The target is holo-[acyl-carrier-protein] synthase.

Target sequence: MKIIGIGTDLVWVPRIQRLLQRHGDRAAAKILGDQEYLGYKNAANPIAFLAKRFAAKEAVAKAFGSGFRHGLSLRHIQVANDAAGKPLLQFTEQALVLCEQYQVSQSFISLTDDGDYAGAYVILSGDG

Starting nanobody, numbered sequentially along its chain: QLQLQESGPGLVKPSETLSLTCTVSGGSVTSGGYLWGWIRQPPGKGLEWIGHIIVGEGTHYNPSLENRVTISVDTSKNQFSLKLSSVTAADTAVYYCARIDQRGGIPIHRGQGTLVTVSS

Backbone model:
Amino acid sequence: MKIIGIGTDLVWVPRIQRLLQRHGDRAAAKILGDQEYLGYKNAANPIAFLAKRFAAKEAVAKAFGSGFRHGLSLRHIQVANDAAGKPLLQFTEQALVLCEQYQVSQSFISLTDDGDYAGAYVILSGDG
Amino acid sequence: QLQLQESGPGLVKPSETLSLTCTVSGGSVTSGGYLWGWIRQPPGKGLEWIGHIIVGEGTHYNPSLENRVTISVDTSKNQFSLKLSSVTAADTAVYYCARIDQRGGIPIHRGQGTLVTVSS
């Protein structure tokens, strides 16, 4: 097993609140994939939900080392949950192509929040 | 064992339509839980997603190409295809077909690739 990249990001939750106040659910739709958007609409705390997803997607982009350039968008990186509720990463479209290019075969994510911040930590790994 | 094989012309003139077929063996294009897609690598550049089809659900295309690309499936031949219209020299690339796991997406199974050159 080889570590290909590590990324972390912190998101100030009031920034997300302001984004939603200015642009409504349209801003969330630009950030979230279709399944994530359904979760956002049903979330008890939509602002916190979106802040954690935004942090996760930024952390993945840092782990790739490329940023959101050359066709990579936030919607291409999705956070889902396994049967026990543990967060998982799903890669689609250009994010999937980046995984192929860098030989990423596994991903790991942890989400946290404390006070006014949401945080994400991402490890991308490949086989040796 | 699953195998994917690209076929089609290696040379296409500018303004014409690039047309490729992927033949699937050792598996079925109708198998649930998979996306069937096309990826390309222009010379000296990274891999670029073109689009994919989910049989029975529809297609998803790279927005930079969406007005020129069509992906379709022929279930009777166990094949899926790519058409890219109005090509230019910028469309010269190695083209790969791929099967993608709908959950998580990684790793993918792709063919060996075929070079398509757009040239007069």

Every structure and outcome described here is a computed prediction, and none is a laboratory measurement.

The first variant, Ile100Val + Gly104Tyr + Ile108Phe, alters the binder's CDR3 loop. The starting design cannot be placed reliably on the target, so the old residues have no assignable partners. The predicted effect is negative, and the starting design is kept. The variant's placement is also uncertain, which leaves no contacts to explain the result.

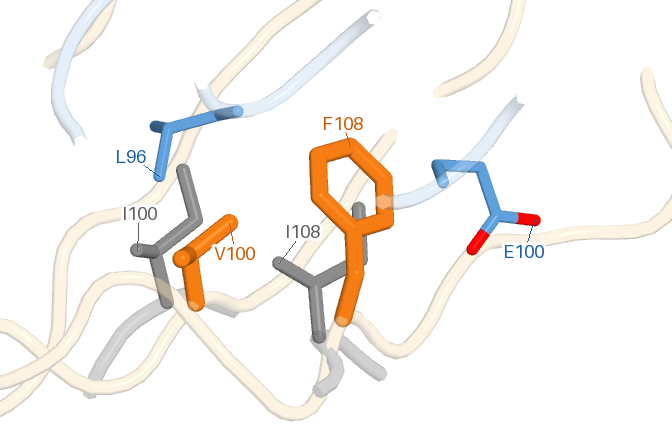
Ile108Phe and Ile100Val are shown with target Leu96 and Glu100, with old side chains in gray, new ones in orange and target residues in blue. These views use one predicted model apiece and draw its polar contacts as dashes; only those that persist from model to model count as bonds in the text.

Ile100Val alone shortens a branched side chain by one carbon, again at a position with no defined partner. This variant is predicted to bind better and becomes the best design so far. The nanobody now takes a definite pose, with its Val100 against Leu96 on a target helix. Valine may fit this spot more easily while still covering the leucine with a hydrophobic surface.

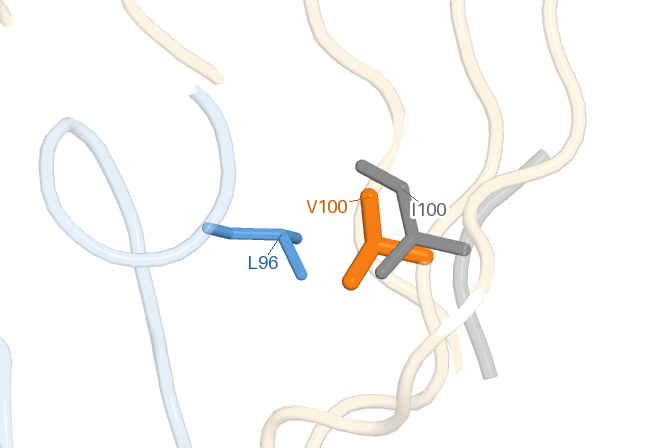
Ile100Val is shown with target Leu96.

Gly104Asn replaces a CDR3 glycine whose backbone forms a hydrogen bond with the backbone of Phe91, on a target strand. The replacement is predicted to weaken binding greatly and is dropped. No reliable pose remains. Glycine allows close approaches and backbone angles that are difficult for other residues, and in this pose the loop may need that freedom to meet the strand.

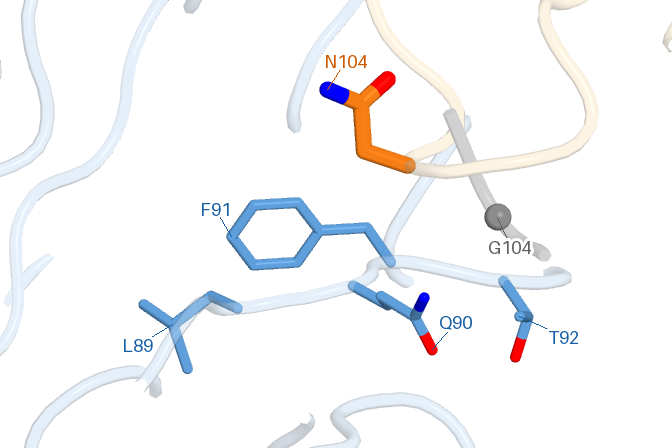
Gly104Asn is shown with target Leu89, Gln90, Phe91 and Thr92.

In CDR1, Thr30Ser removes a methyl group from a residue that makes no lasting contact with the target. Predicted binding is essentially unchanged, and threonine stays. Serine finds no partner either, so the methyl group probably matters little to recognition.

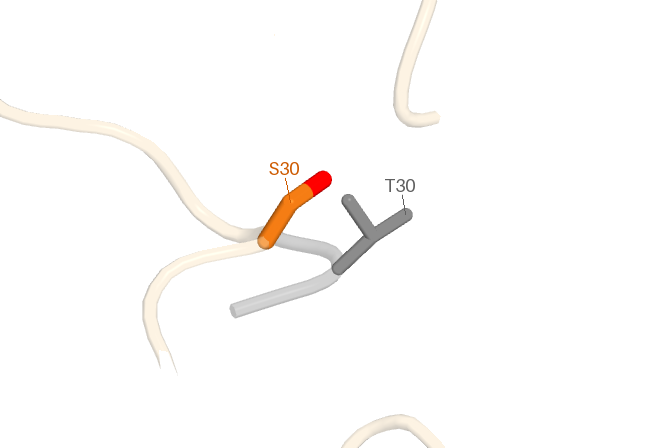
Thr30Ser is shown, with no target residue near enough to draw.

Gly33Asp + Gln102Pro + Ile106Leu spans CDR1 and CDR3. Binder Gly33 and Gln102 have no regular partners, whereas Ile106 nestles among target Phe91, Leu96, Cys99, Val104 and Ser105. The variant is predicted to bind far worse and is set aside. It loses its defined pose. Leucine's different branching may suit this largely hydrophobic patch poorly, or proline may distort the loop, but the effects of the three replacements cannot be separated.

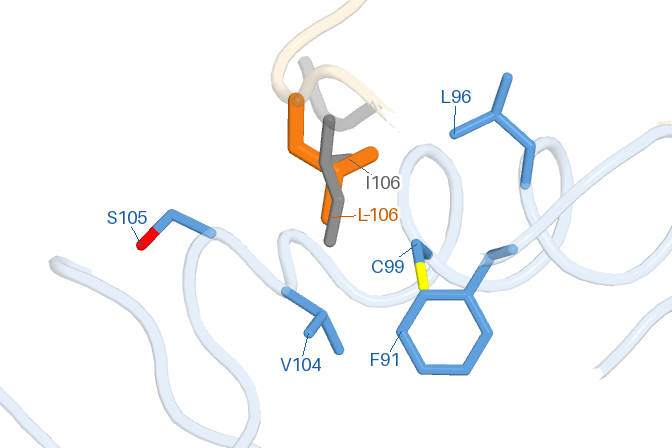
Ile106Leu is shown with target Phe91, Leu96, Cys99, Val104 and Ser105.

Arg103Gln + Gly104Phe + Ile106Trp changes CDR3 residues that all meet the target. Binder Arg103 hydrogen-bonds through its backbone to target Gln90, Gly104 pairs with the backbone of target Phe91, and Ile106 occupies the hydrophobic patch. The predicted effect is strongly negative, so the Ile100Val design stands. The variant cannot be positioned with confidence, plausibly because two bulky aromatic side chains crowd a loop that lies close to the target.

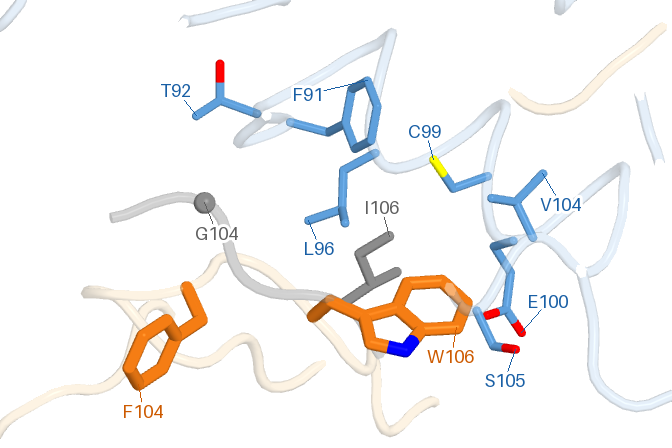
Ile106Trp and Gly104Phe are shown with target residues including Phe91, Leu96, Cys99 and Val104.

Gly32Ser + Gly58Asn + Pro107Arg places one replacement in each CDR, all at positions without persistent target contacts. This combination is predicted to bind much more tightly, and all three replacements join Val100 in the best design so far.

None of the new side chains engages the target steadily, but the pose shifts. Binder Trp49 now lies against target Leu96, and binder Gln102 rests on target Phe91 and hydrogen-bonds to its backbone. In exchange, binder Ile39 leaves target Val97, and binder Leu47 loses its contact with target Glu100 and its backbone hydrogen bond to target Gln101. The benefit appears indirect. Removing proline might let CDR3 settle differently, although no single replacement can be credited.

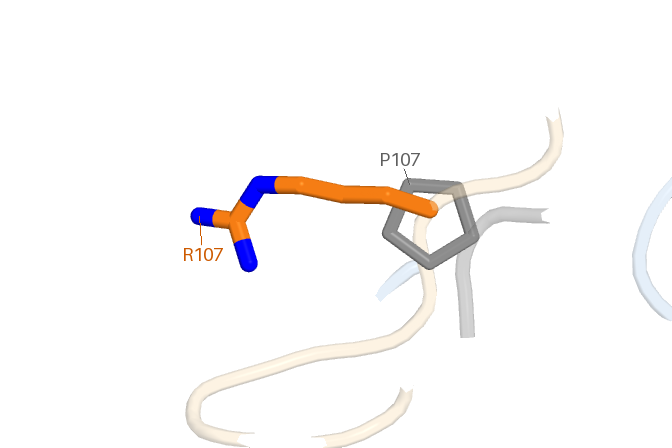
Pro107Arg is shown, with no target residue within drawing range.

Asn58Ser + Gln102Pro + Ile106Leu is made in this new setting. Binder Asn58 has no regular partner, while Gln102 contacts target Gln90 and Phe91. Binder Ile106 touches target Phe91, Cys99 and Ser105, and pairs with that serine backbone to backbone. The variant is predicted to bind far more weakly and is discarded. Its pose is unresolved, as in the earlier variant containing Gln102Pro + Ile106Leu. Suspicion therefore falls on that pair, which stiffens the loop, removes the glutamine amide and reshapes a hydrophobic contact.

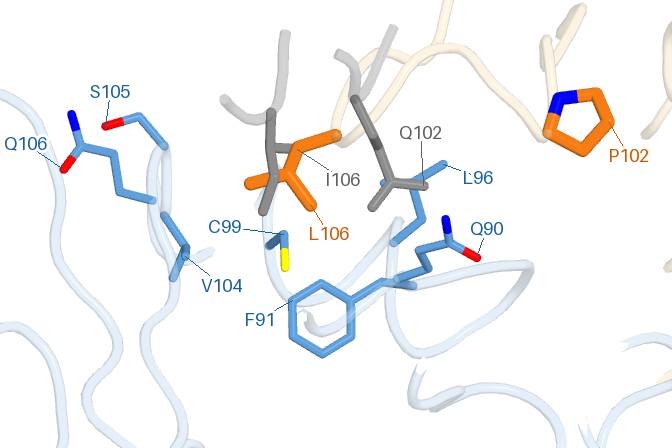
Ile106Leu and Gln102Pro are shown with target residues including Gln90, Phe91, Cys99 and Ser105.

Gly104Asn is next applied to the shifted design, where the glycine only grazes target Gln106. The predicted effect is neutral, and glycine is retained. Asparagine makes no sustained contact. The contrast with its earlier cost suggests that glycine matters when this part of the loop pairs with target Phe91, and much less once that bond is gone.

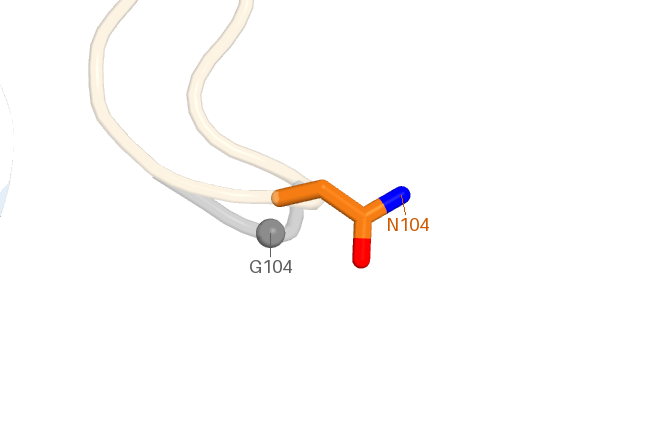
Gly104Asn is shown, with no target residue close enough to appear.

In Asn58Val + Val100Ala + Ile108Leu, binder Asn58 starts without a partner, Val100 leans on target Leu96, and Ile108 meets target Leu96 and Glu100. Predicted binding stays about level, and the variant is not adopted. Val58 finds no partner, Ala100 only brushes the target leucine, and Leu108 keeps isoleucine's contacts.

The pose also moves. Binder Trp49 leaves target Leu96 and binder Gln102 leaves target Phe91, while binder Leu47 gains packing and a backbone hydrogen bond with target Gln101, and binder Gly105 pairs with the backbone of target Phe91. These gains and losses may roughly cancel.

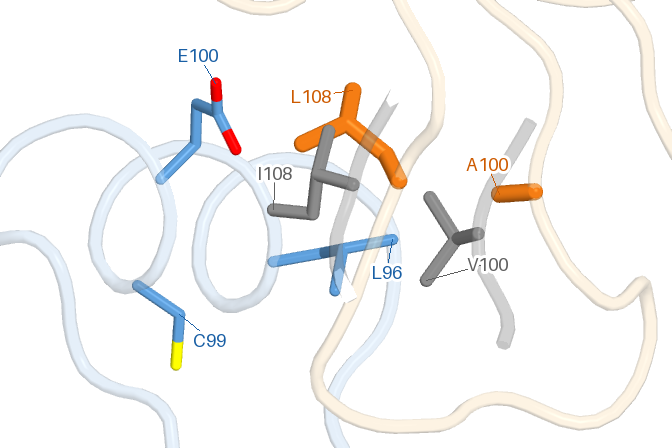
Ile108Leu and Val100Ala are shown with target Leu96, Cys99 and Glu100.

His52Asn + His60Gln + Ile106Phe involves CDR2 and CDR3. Binder His52 lies against target Glu93, His60 skims target Asp34 and Glu93, and Ile106 sits by target Phe91, Cys99 and Ser105. Together the replacements are predicted to weaken binding sharply, and none is kept. No dependable pose emerges. Either the loss of the histidine rings near acidic residues or the added bulk of phenylalanine could be responsible.

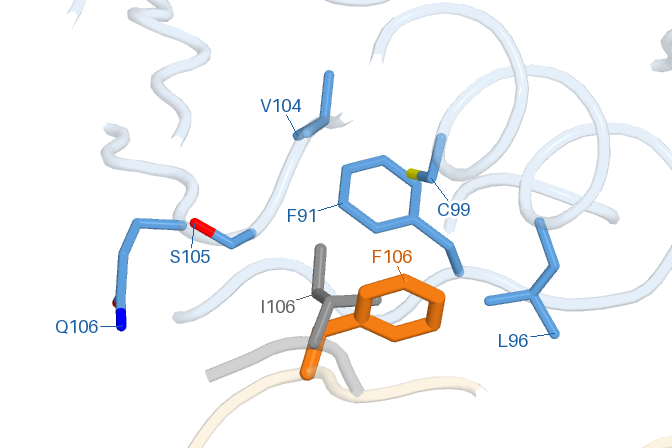
Ile106Phe, laid onto the earlier design's pose, is shown with target residues including Phe91, Cys99 and Ser105.

Gln102Gly removes the binder side chain that lies along target Gln90 and Phe91 and hydrogen-bonds to the Phe91 backbone. This single replacement is predicted to bind much worse, so glutamine stays. The nanobody no longer has a clear placement. Glutamine probably fastens CDR3 to the target strand through both its methylene groups and its amide, whereas glycine supplies neither and loosens the loop.

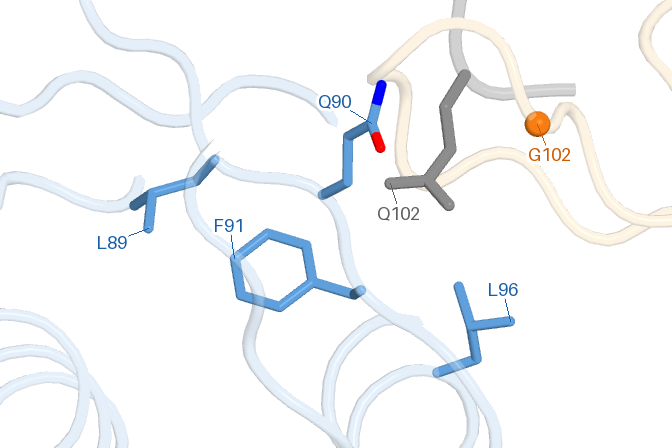
Gln102Gly, laid onto the earlier design's pose, is shown with target Leu89, Gln90, Phe91 and Leu96.

Val100Ala + Gly105Ala + Ile108Pro also falls within CDR3. Binder Val100 and Ile108 share target Leu96, Ile108 also reaches target Glu100, and Gly105 lightly touches target Ser105 and Gln106. The predicted effect is strongly negative, and the best design so far is unchanged. The variant has no settled pose. Because Ala100 was tolerated in another combination, likelier causes are a backbone constrained by Pro108 or a loss of flexibility at Ala105, though neither is tested alone.

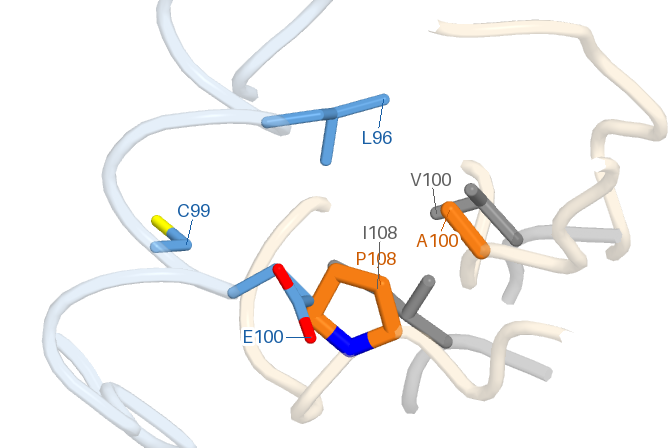
Ile108Pro and Val100Ala are shown with target Leu96, Cys99 and Glu100.

Ile106Phe by itself puts an aromatic ring where the binder's isoleucine contacts target Phe91 and Cys99 and pairs with the backbone of target Ser105. The variant is predicted to bind far more weakly and is rejected. Its pose is again undefined, so this replacement could account for the earlier loss without either histidine change. The site seems to select for shape as well as hydrophobicity, and a rigid ring may push the paired backbones apart.

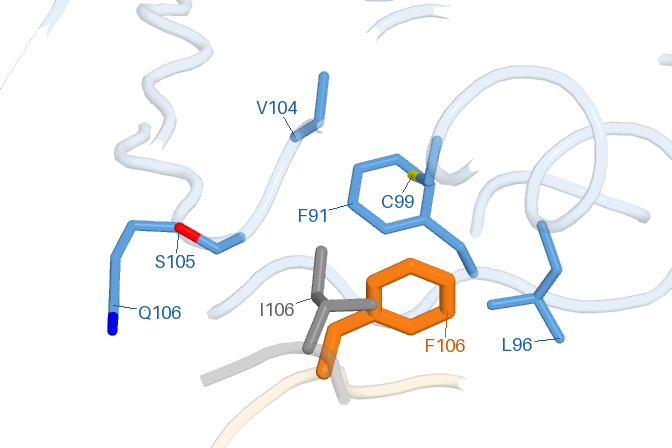
Ile106Phe, laid onto the earlier design's pose, is shown with target Phe91, Leu96, Cys99, Val104, Ser105 and Gln106.

Asn58Gly + Gly104Asn + Arg107His restores the original glycine in CDR2 and alters two CDR3 positions. Binder Asn58 and Arg107 lack steady partners, and Gly104 has only glancing contact with target Gln106. The combination is predicted to strengthen binding and is carried forward. None of the new residues contacts the target consistently, so the contacts do not explain the gain.

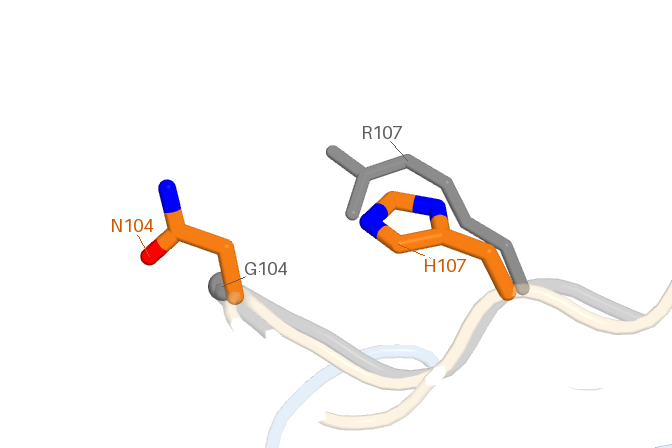
Gly104Asn and Arg107His are shown, with no target residue near enough to draw.

This last variant is the best overall. It differs from the start by Gly32Ser + Ile100Val + Gly104Asn + Pro107His, has a confidently modelled interface, and is predicted to bind far better than the starting nanobody.

Final sequence: QLQLQESGPGLVKPSETLSLTCTVSGGSVTSSGYLWGWIRQPPGKGLEWIGHIIVGEGTHYNPSLENRVTISVDTSKNQFSLKLSSVTAADTAVYYCARVDQRNGIHIHRGQGTLVTVSS

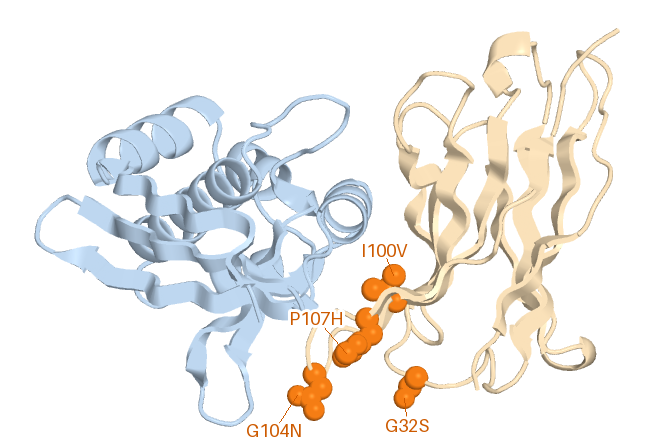
The whole final complex is shown with the target in pale blue, the binder in pale orange and the side chains that differ from the start as orange spheres.

Against this target, the predictions favor a binder that covers the helix bearing Leu96 and Val97 with hydrophobic side chains and hydrogen-bonds to the neighboring strands. Binder Leu35, Trp49 and Val100 gather around target Leu96, while binder Leu47 and Trp49 cover target Val97 and bond through their backbones to target Gln94. Binder Trp49 and His52 lie against target Glu93. Target Glu100 meets binder Ile108 and forms a salt bridge with binder Arg110. The roles of binder Leu35, Leu47, Trp49 and Arg110 rest on the modelled structure alone, since none is varied.

Within CDR3, the predictions favor a compact valine over isoleucine at position 100, a glutamine at 102 to reach the backbone of target Phe91, and an isoleucine at 106 to fit beside target Phe91 and pair with target Ser105. An aliphatic side chain suits binder position 108, where leucine is tolerated in one combination. The clearest replacements to avoid are Gln102Gly and Ile106Phe. Proline at 102 or 108, aromatic residues at 104, and leucine or tryptophan at 106 are also suspect, though they appear only in combinations. Glycine is favored at binder position 104 when its backbone pairs with the target, and asparagine is acceptable when it does not. Loop positions without direct contacts also deserve attention, because changing them together can shift the pose and greatly improve predicted binding.